# Side-chain changes in a nanobody against a Micromonospora flavin reductase

The site on this Micromonospora flavin reductase posed a mixed chemical problem. Its helices and loops set charged side chains beside aromatic rings and glycine-rich backbone, so a binder had to cover nonpolar surface while satisfying the polar groups it buried.

Target sequence, possibly one domain of the protein: MPKPSPHPDQPRPLAQPGRPAVTTHHPIKPDWTCGGCAGEWPCQTRRRELRAEYDRAPVSLALYLAAQLVDAAQDLAHVPAGHLHYRFLGGTR

Starting nanobody (VHH): QVQLQESGGGTVQPGGSLKLSCSAAPEIYERVSAMGWFRQAPGQEREFVAGIFLYSRVTYYADSVKGRFTISRDNAMNAVYLQMNSVKAEDTAVYYCAAVRYSDGNTDPSDFDYWGQGTQVTVSS

Backbone model:
């Protein structure tokens, strides 16, 4: 097994572009409401922002939202798992 | 076969109030994650009015009704309500109750799984 593995000259593996200066649509824990619109996070605005940030990188977007789902599941244990999964990963736009 | 049933429609004067109710069959109420109200005026497309996520109790509204209408729920009655205050002529429509098994907060009518038959609200001067 090769041992010396400096970080390869890997391309930016993150599908996140440089962040715009401001977004207010962040999750407010532990209720996981949106800080910008007070709806459920992720809200429809945040979904549009994230789709733009992860343009042509749907797997990276799904991984980001899956990490948020794991975090949210600790706070929202009363929500059935299928409903919570769809909330984070299921939507179509 | 009626899975959602609206009631409370009628005629109301501008500036008045009206409360709509929607009851759900128990097997529907237990499986849906969100319920809400849409409306359709003659010659118009069905448009979203208000919704509530049943597990978080978070409510959301169309801009045209925000501050005037309030959606709420009653788990004991398997029901949601739309309190309509300060009604206007443009609120005249058939109001439909809707519910969805899995919701991401989308307000497109095509994403809702269950619908009532509608109840008429008429705002007349």
């Amino acid at each position: 097994m090769p041992k010396p593995s400096p970080h390869p000259d890997q391309p930016r593996p993150l599908a996140q572009p440089g962040r715009p200066a401001v977004t207010t649509h962040h999750p407010i824990k532990p209720d996981w409401t949106c800080g910008g619109c007070a709806g459920e996070w992720p809200c429809q605005t945040r979904r549009r922002e994230l789709r733009a940030e992860y343009d042509r990188a749907p797997v990276s977007l799904a991984l980001y939202l899956a990490a948020q789902l794991v975090d949210a599941a600790q706070d929202l244990a009363h929500v059935p798992a299928g409903h919570l999964h769809y909330r984070f990963l299921g939507g179509t736009r | 076969q009626v899975q959602l049933q609206e009631s409370g429609g009628g005629t109301v004067q501008p500036g008045g109030s009206l409360k709509l109710s929607c009851s759900a069959a128990p097997e529907i109420y237990e499986r849906v994650s969100a319920m809400g109200w849409f409306r359709q005026a003659p010659g118009q497309e069905r448009e979203f009015v208000a919704g509530i996520f049943l597990y978080s109790r978070v409510t959301y509204y169309a801009d045209s009704v925000k501050g005037r209408f309030t959606i709420s729920r009653d788990n004991a009655m398997n029901a949601v309500y739309l309190q309509m205050n300060s009604v206007k002529a443009e609120d005249t429509a058939v109001y439909y109750c809707a519910a969805v098994r899995y919701s991401d907060g989308n307000t497109d009518p095509s994403d809702f799984d269950y619908w009532g038959q509608g109840t008429q609200v008429t705002v007349s001067s």

Numbering is sequential along each chain and follows no antibody scheme. The site included target Glu40, Gln44, Arg47 and the stretch from His78 to Gly91. Nothing was measured in the laboratory: all structures and outcomes were computed predictions. Each step altered the current lead, initially the starting nanobody, and was compared with it.

## 1. Position 102

The binder received isoleucine in place of Tyr102, a CDR3 residue that lay against target Gly82, His83 and Tyr86. This was predicted to be an affinity-reducing change. No reliable complex emerged, perhaps because a branched aliphatic group could not cover that surface as a flat ring did.

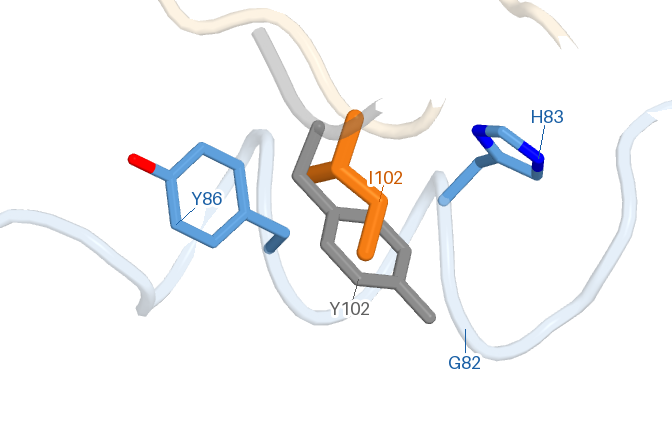
Isoleucine (orange) in place of Tyr102 (gray), with target Gly82, His83 and Tyr86 (blue). In every panel, a dashed line is a polar contact in that particular model; the text follows the consensus of the predictions, so the two can differ.

## 2. Position 105

Serine was put in place of Gly105, which grazed target Gln44 from CDR3. The target was expected to be held more weakly. The binding mode became uncertain; the loop may have needed glycine's small size or backbone freedom.

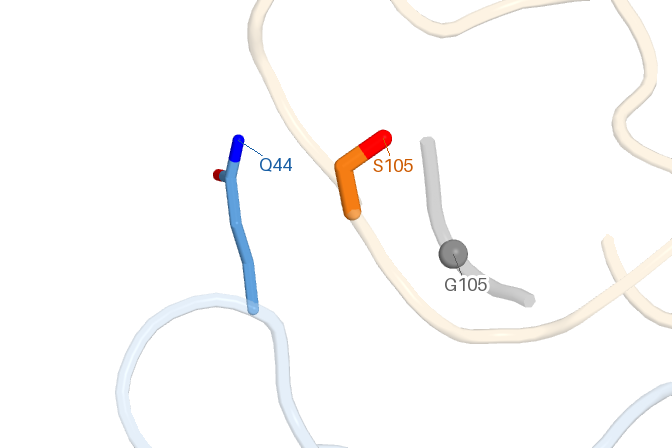
Serine in place of Gly105, with target Gln44.

## 3. Positions 31 and 103

This step combined serine in place of Arg31, whose CDR1 backbone hydrogen-bonded to target His83, with tryptophan in place of Ser103, a CDR3 residue brushing target Tyr86 and Arg87. Predicted binding worsened. The complex could not be placed with confidence, and this step alone did not separate the two changes.

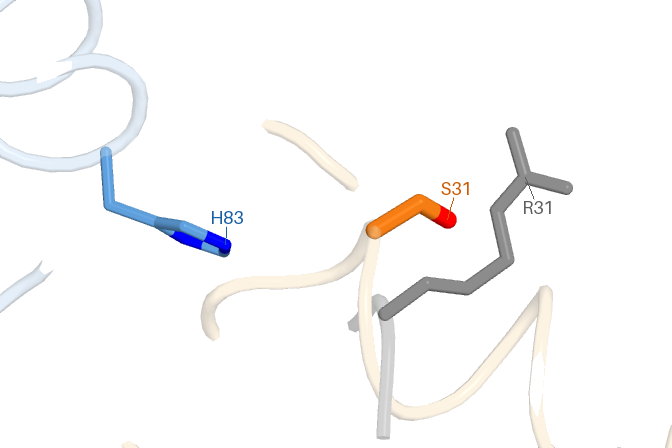
Serine in place of Arg31, with target His83.

## 4. Positions 33 and 105

Tyrosine in place of Ser33, which rested on target His83 from CDR1, accompanied asparagine in place of Gly105, near target Gln44. The computed effect on affinity was detrimental. No dependable arrangement was found. Losing the glycine could have sufficed, given step 2, but neither change was isolated.

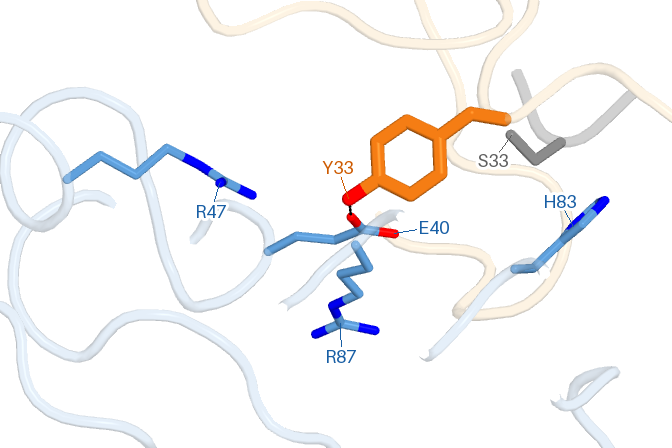
Tyrosine in place of Ser33, with target Glu40, Arg47, His83 and Arg87.

## 5. Positions 53 and 104

The binder took aspartate in place of Phe53 and leucine in place of Asp104. Phe53, in CDR2, had leaned on target Glu40, while Asp104, in CDR3, made backbone hydrogen bonds with target Gln44 and Arg47 and touched Arg47 and Gly91. The pair was modelled as affinity-reducing and left the docking unresolved. Repulsion between aspartate and Glu40, or loss of a polar partner for Arg47, could have contributed.

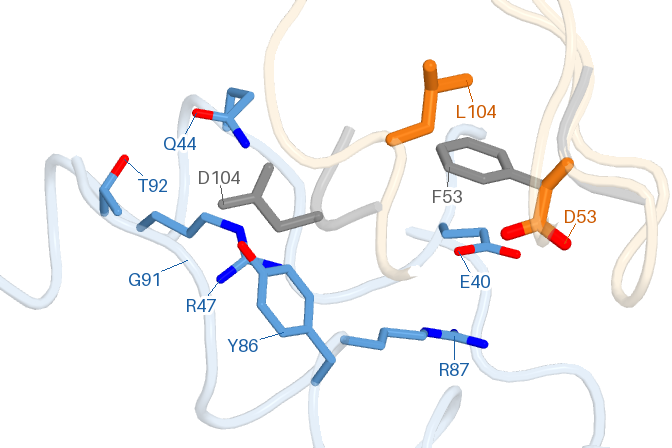
Aspartate in place of Phe53 and leucine in place of Asp104, overlaid on the earlier pose near target Glu40, Gln44 and Arg47.

## 6. Position 103

Tryptophan in place of Ser103, at the fringe of target Tyr86 and Arg87, was tested alone. A weaker hold on the target was predicted, again without a trustworthy complex. The indole may have been too bulky, and this change could by itself account for step 3.

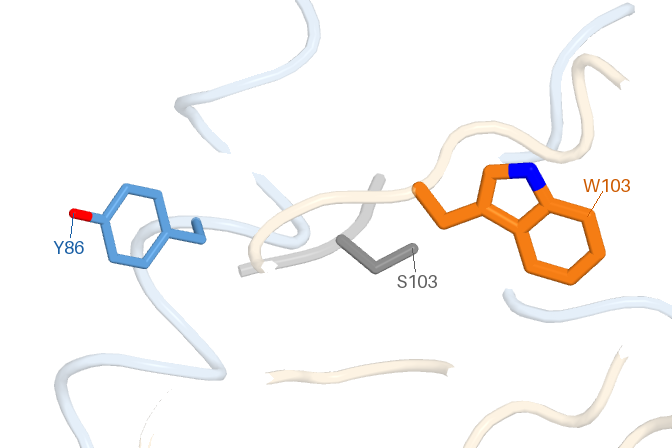
Tryptophan in place of Ser103, with target Tyr86.

## 7. Positions 31 and 104

Leucine in place of Arg31, the backbone partner of target His83, was paired with glutamine in place of Asp104, which met target Gln44, Arg47 and Gly91. Predicted binding improved greatly, and this variant became the current lead.

Leu31 kept the backbone bond to His83. Gln104 hydrogen-bonded to target Arg47 and the backbone of Tyr86, and packed against both and Arg87. Binder Tyr55 also gained contact with target Val79 and lost it with His83. Glutamine's longer reach and its ability to both donate and accept hydrogen bonds plausibly helped it bridge these groups, although the gain could not be assigned to either change alone.

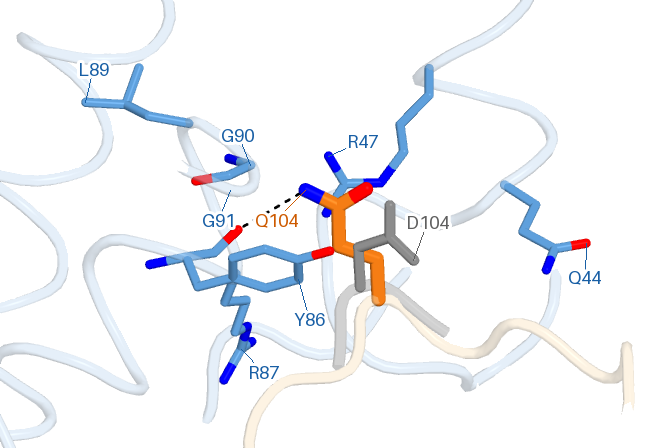
Glutamine in place of Asp104, with target Gln44, Arg47, Tyr86 and Arg87.

## 8. Position 56

Lysine was introduced in place of Ser56, a CDR2 residue that touched and hydrogen-bonded to target Glu40. The expected effect on affinity was strongly detrimental. No credible complex formed despite the complementary charge, suggesting that a short hydroxyl fitted where a long amine did not.

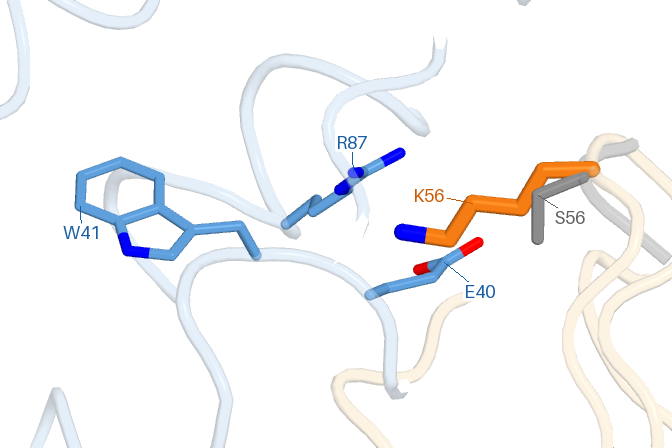
Lysine in place of Ser56, overlaid on the earlier pose with target Glu40, Trp41 and Arg87.

## 9. Positions 55 and 58

CDR2 received phenylalanine in place of Tyr55, which covered target Val79 and Pro80, and glycine in place of Val58, which lay on target Gly39 and Glu40. Together they were predicted to reduce affinity.

Phe55 kept the ring's contacts and added target His83 and a backbone hydrogen bond with His78, but Gly58 only skimmed the target loop. Binder Arg101 gained a backbone bond with His83, while Tyr102 lost target Gly82. Lost valine packing was a plausible, unproven cause.

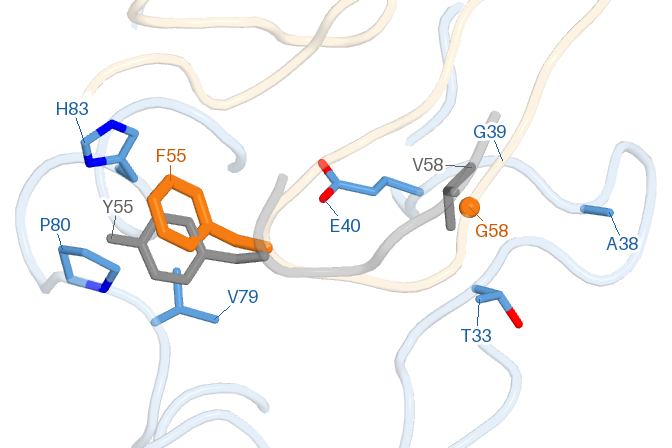
Phenylalanine in place of Tyr55 and glycine in place of Val58, with target Gly39, Glu40, Val79, Pro80 and His83.

## 10. Position 56

Tyrosine was tried in place of Ser56, the hydrogen-bonding partner of target Glu40. The target was expected to be held far more weakly. The pose was unreliable; tyrosine retained a hydroxyl but probably carried it too far out, on too large a group.

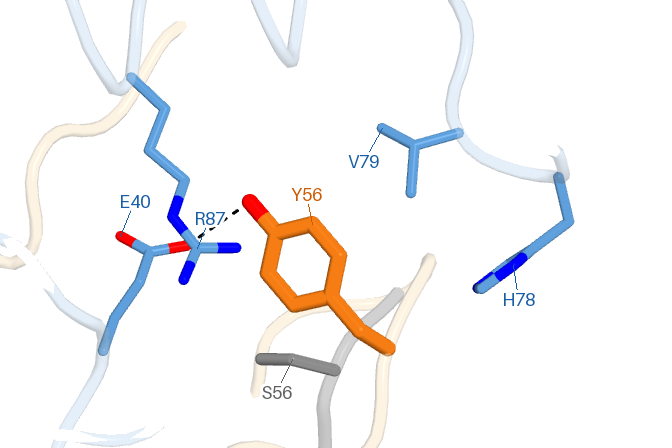
Tyrosine in place of Ser56, with target Glu40, His78, Val79 and Arg87.

## 11. Positions 55 and 103

Histidine in place of Tyr55, over target Val79 and Pro80, was combined with leucine in place of Ser103, beside target Tyr86 and Arg87. Modelled binding worsened sharply, with no settled orientation. A more polar ring on the nonpolar patch, added bulk at position 103, or both might explain this.

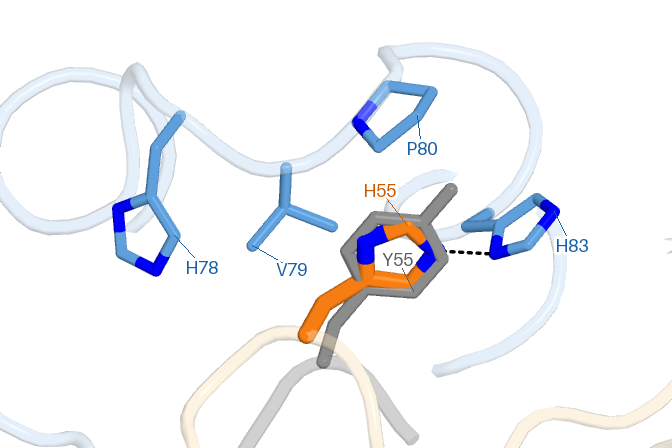
Histidine in place of Tyr55, with target His78, Val79, Pro80 and His83.

## 12. Positions 31 and 56

Proline in place of Leu31 and asparagine in place of Ser56 altered the binder's hydrogen-bonding partners for target His83 and Glu40, respectively. The predicted effect was very detrimental, and the interface was undefined. Proline constrains the backbone and lacks an amide hydrogen, while asparagine is larger than serine; either could have disturbed these bonds.

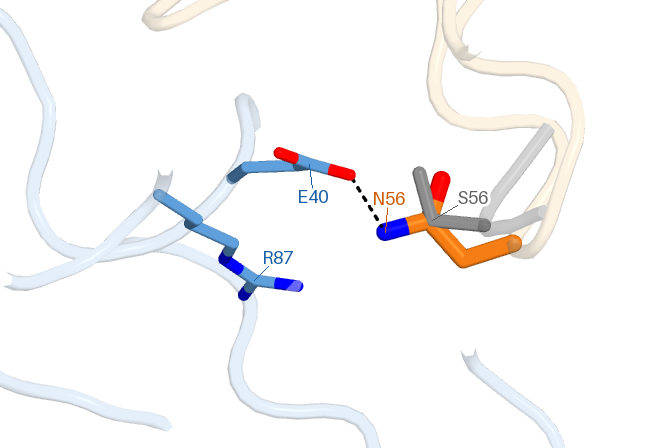
Asparagine in place of Ser56, with target Glu40 and Arg87.

## 13. Position 33

Tyrosine in place of Ser33, which lay against target His83, was now tested alone. It was computed to be a strongly affinity-enhancing change and was carried into the current lead.

Tyr33 packed on target His83 and Glu40 and hydrogen-bonded to Glu40 and Arg87, while binder Arg101 gained a backbone bond with His83. The ring apparently filled space that serine left open and delivered its hydroxyl to both charged groups. The different outcome in step 4 may have reflected the accompanying Asn105 or the earlier lead.

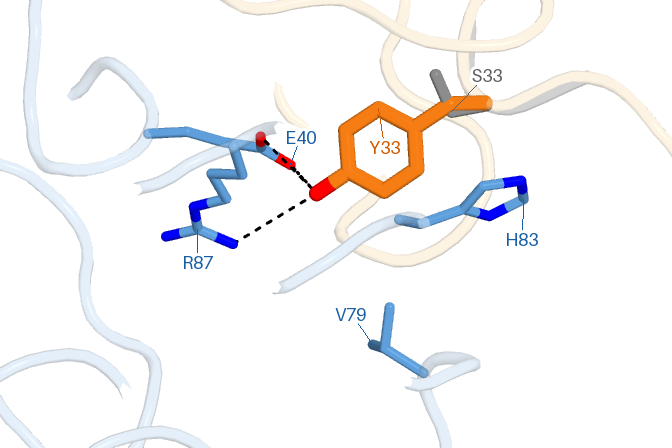
Tyrosine in place of Ser33, with target Glu40, Val79, His83 and Arg87.

## 14. Positions 31 and 55

Tyrosine in place of Leu31, the backbone partner of target His83, came with valine in place of Tyr55, which now contacted target Val79, Pro80 and His83. A much weaker hold was predicted, and no convincing complex remained. Valine may have covered too little of the patch, though a ring at position 31 could also have interfered.

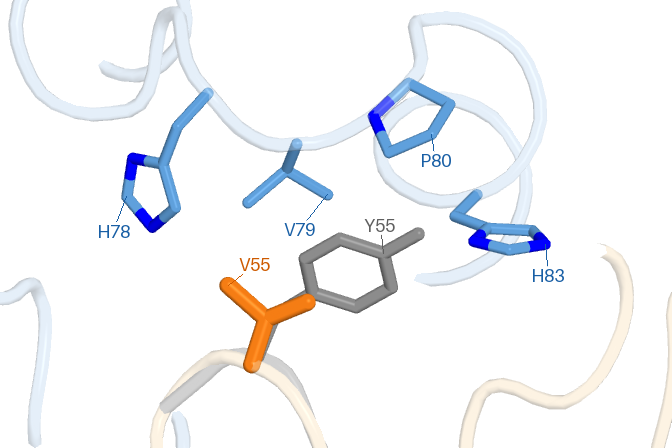
Valine in place of Tyr55, overlaid on the earlier pose with target Val79, Pro80 and His83.

## 15. Position 103

Glutamate was put in place of Ser103, which made only glancing contact with target Tyr86 and Arg87. Computed binding worsened greatly, and the placement was uncertain. Such slight contacts did not explain the loss, but every larger residue tried here fared poorly, suggesting limited room or a role in shaping CDR3.

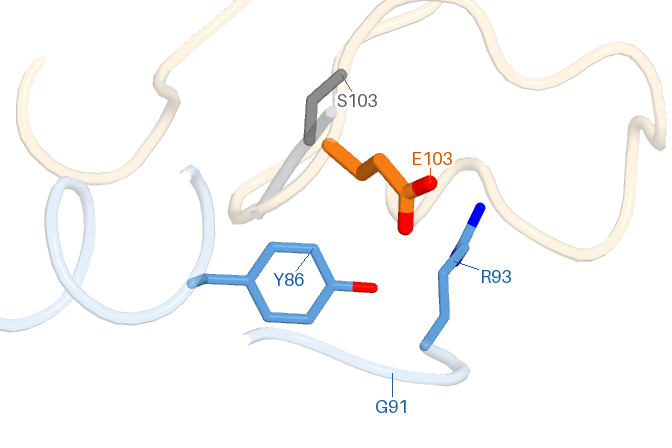
Glutamate in place of Ser103, overlaid on the earlier pose with target Tyr86, Gly91 and Arg93.

## 16. Positions 55 and 110

Asparagine in place of Tyr55, on target Val79, Pro80 and His83, accompanied proline in place of Ser110, a CDR3 residue without consistent target contact. The expected effect was severely detrimental, with no reliable docking. Loss of the ring was a likely factor, but proline might also have distorted CDR3.

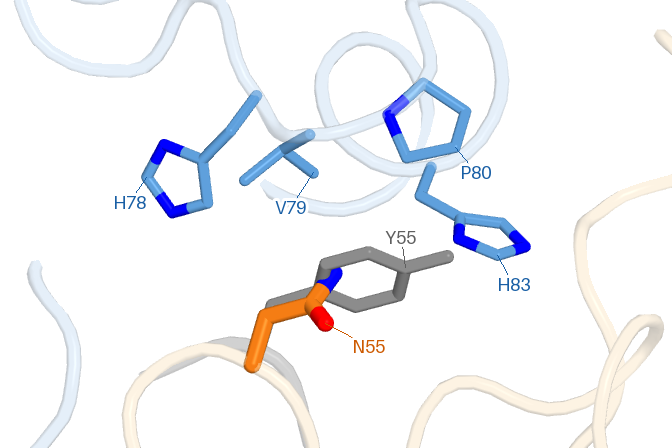
Asparagine in place of Tyr55, overlaid on the earlier pose with target Val79, Pro80 and His83.

## 17. Positions 58 and 105

The binder received threonine in place of Val58, against target Gly39 and Glu40, and asparagine in place of Gly105, whose backbone now hydrogen-bonded to target Gln44. The combination was predicted to reduce affinity greatly and gave no firm pose. This fitted the earlier losses on replacing Gly105, although a more polar residue at position 58 may have contributed.

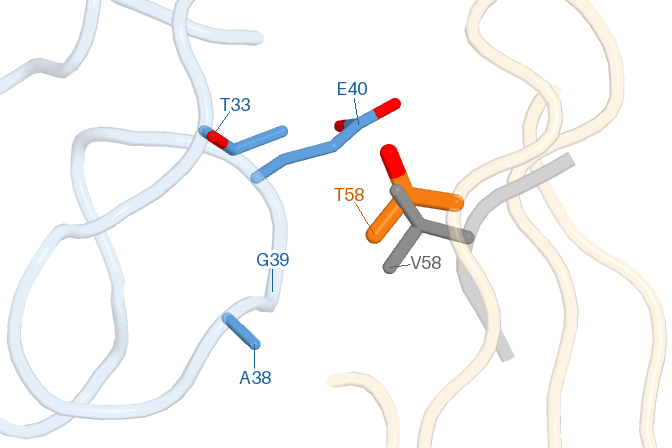
Threonine in place of Val58, with target Thr33, Ala38, Gly39 and Glu40.

## 18. Positions 33 and 102

Serine in place of Tyr33, which engaged target Glu40, His83 and Arg87, was paired with threonine in place of Tyr102, on target Gly82, His83 and Tyr86. The target was expected to be held far more weakly. No dependable complex remained once both rings contacting His83 from these positions were gone, consistent with steps 1 and 13.

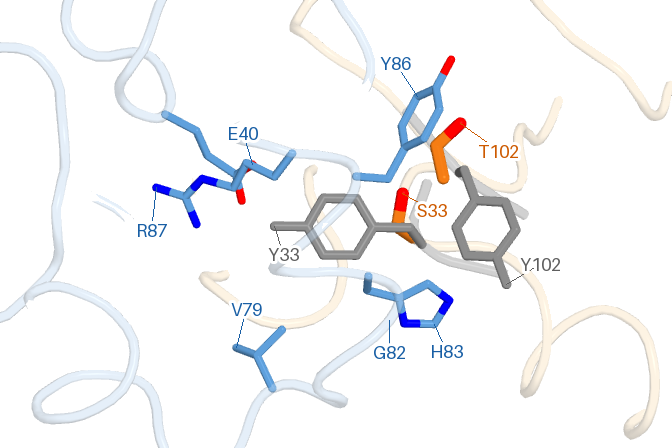
Serine in place of Tyr33 and threonine in place of Tyr102, with target Glu40, Gly82, His83, Tyr86 and Arg87.

## 19. Position 106

Glutamine was placed in CDR3 in place of Asn106, which just reached target Gln44. Predicted binding held about steady, and the current lead was retained. Gln106 grazed target Tyr86 instead, suggesting that neither amide contributed much.

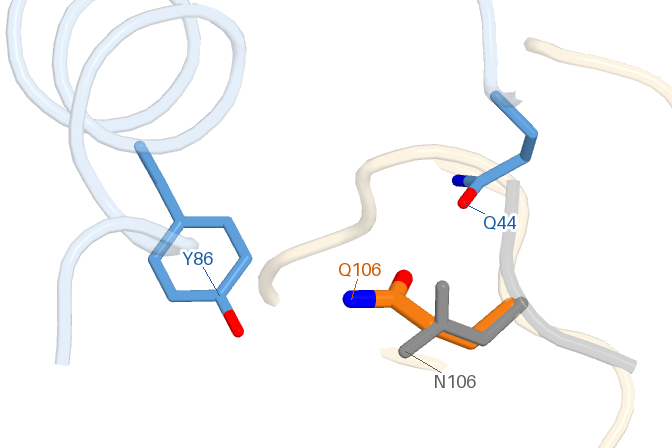
Glutamine in place of Asn106, with target Gln44 and Tyr86.

## What the predictions favored

The best design came from step 13 and carried Leu31, Tyr33 and Gln104. It had a confidently modelled interface and was predicted to bind far better than the starting nanobody.

Final sequence: QVQLQESGGGTVQPGGSLKLSCSAAPEIYELVYAMGWFRQAPGQEREFVAGIFLYSRVTYYADSVKGRFTISRDNAMNAVYLQMNSVKAEDTAVYYCAAVRYSQGNTDPSDFDYWGQGTQVTVSS

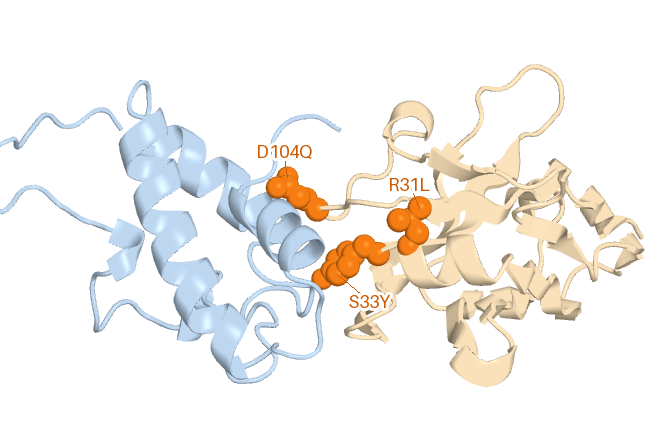
The final complex, with the target pale blue, the binder pale orange and side chains differing from the start as orange spheres.

The predictions favored aromatic cover around target His83. Binder Tyr33 linked that residue to Glu40 and Arg87, Tyr102 lay across Gly82, His83 and Tyr86, and Tyr55 covered Val79 and Pro80, although position 55 was never changed alone. Target Glu40 was met by the small hydroxyl of binder Ser56, flanked by nonpolar Phe53 and Val58. A long, neutral amide at binder position 104, introduced together with Leu31, spanned target Arg47, Tyr86 and Arg87. The binder's backbone at positions 31, 101 and 105 added hydrogen bonds to target His83 and Gln44.

The predictions disfavored enlarging binder Ser56, Ser103 or Gly105, or replacing the interface tyrosines with smaller side chains. Neither an opposite charge near the target nor a sparsely contacting position was enough to make a larger residue favorable.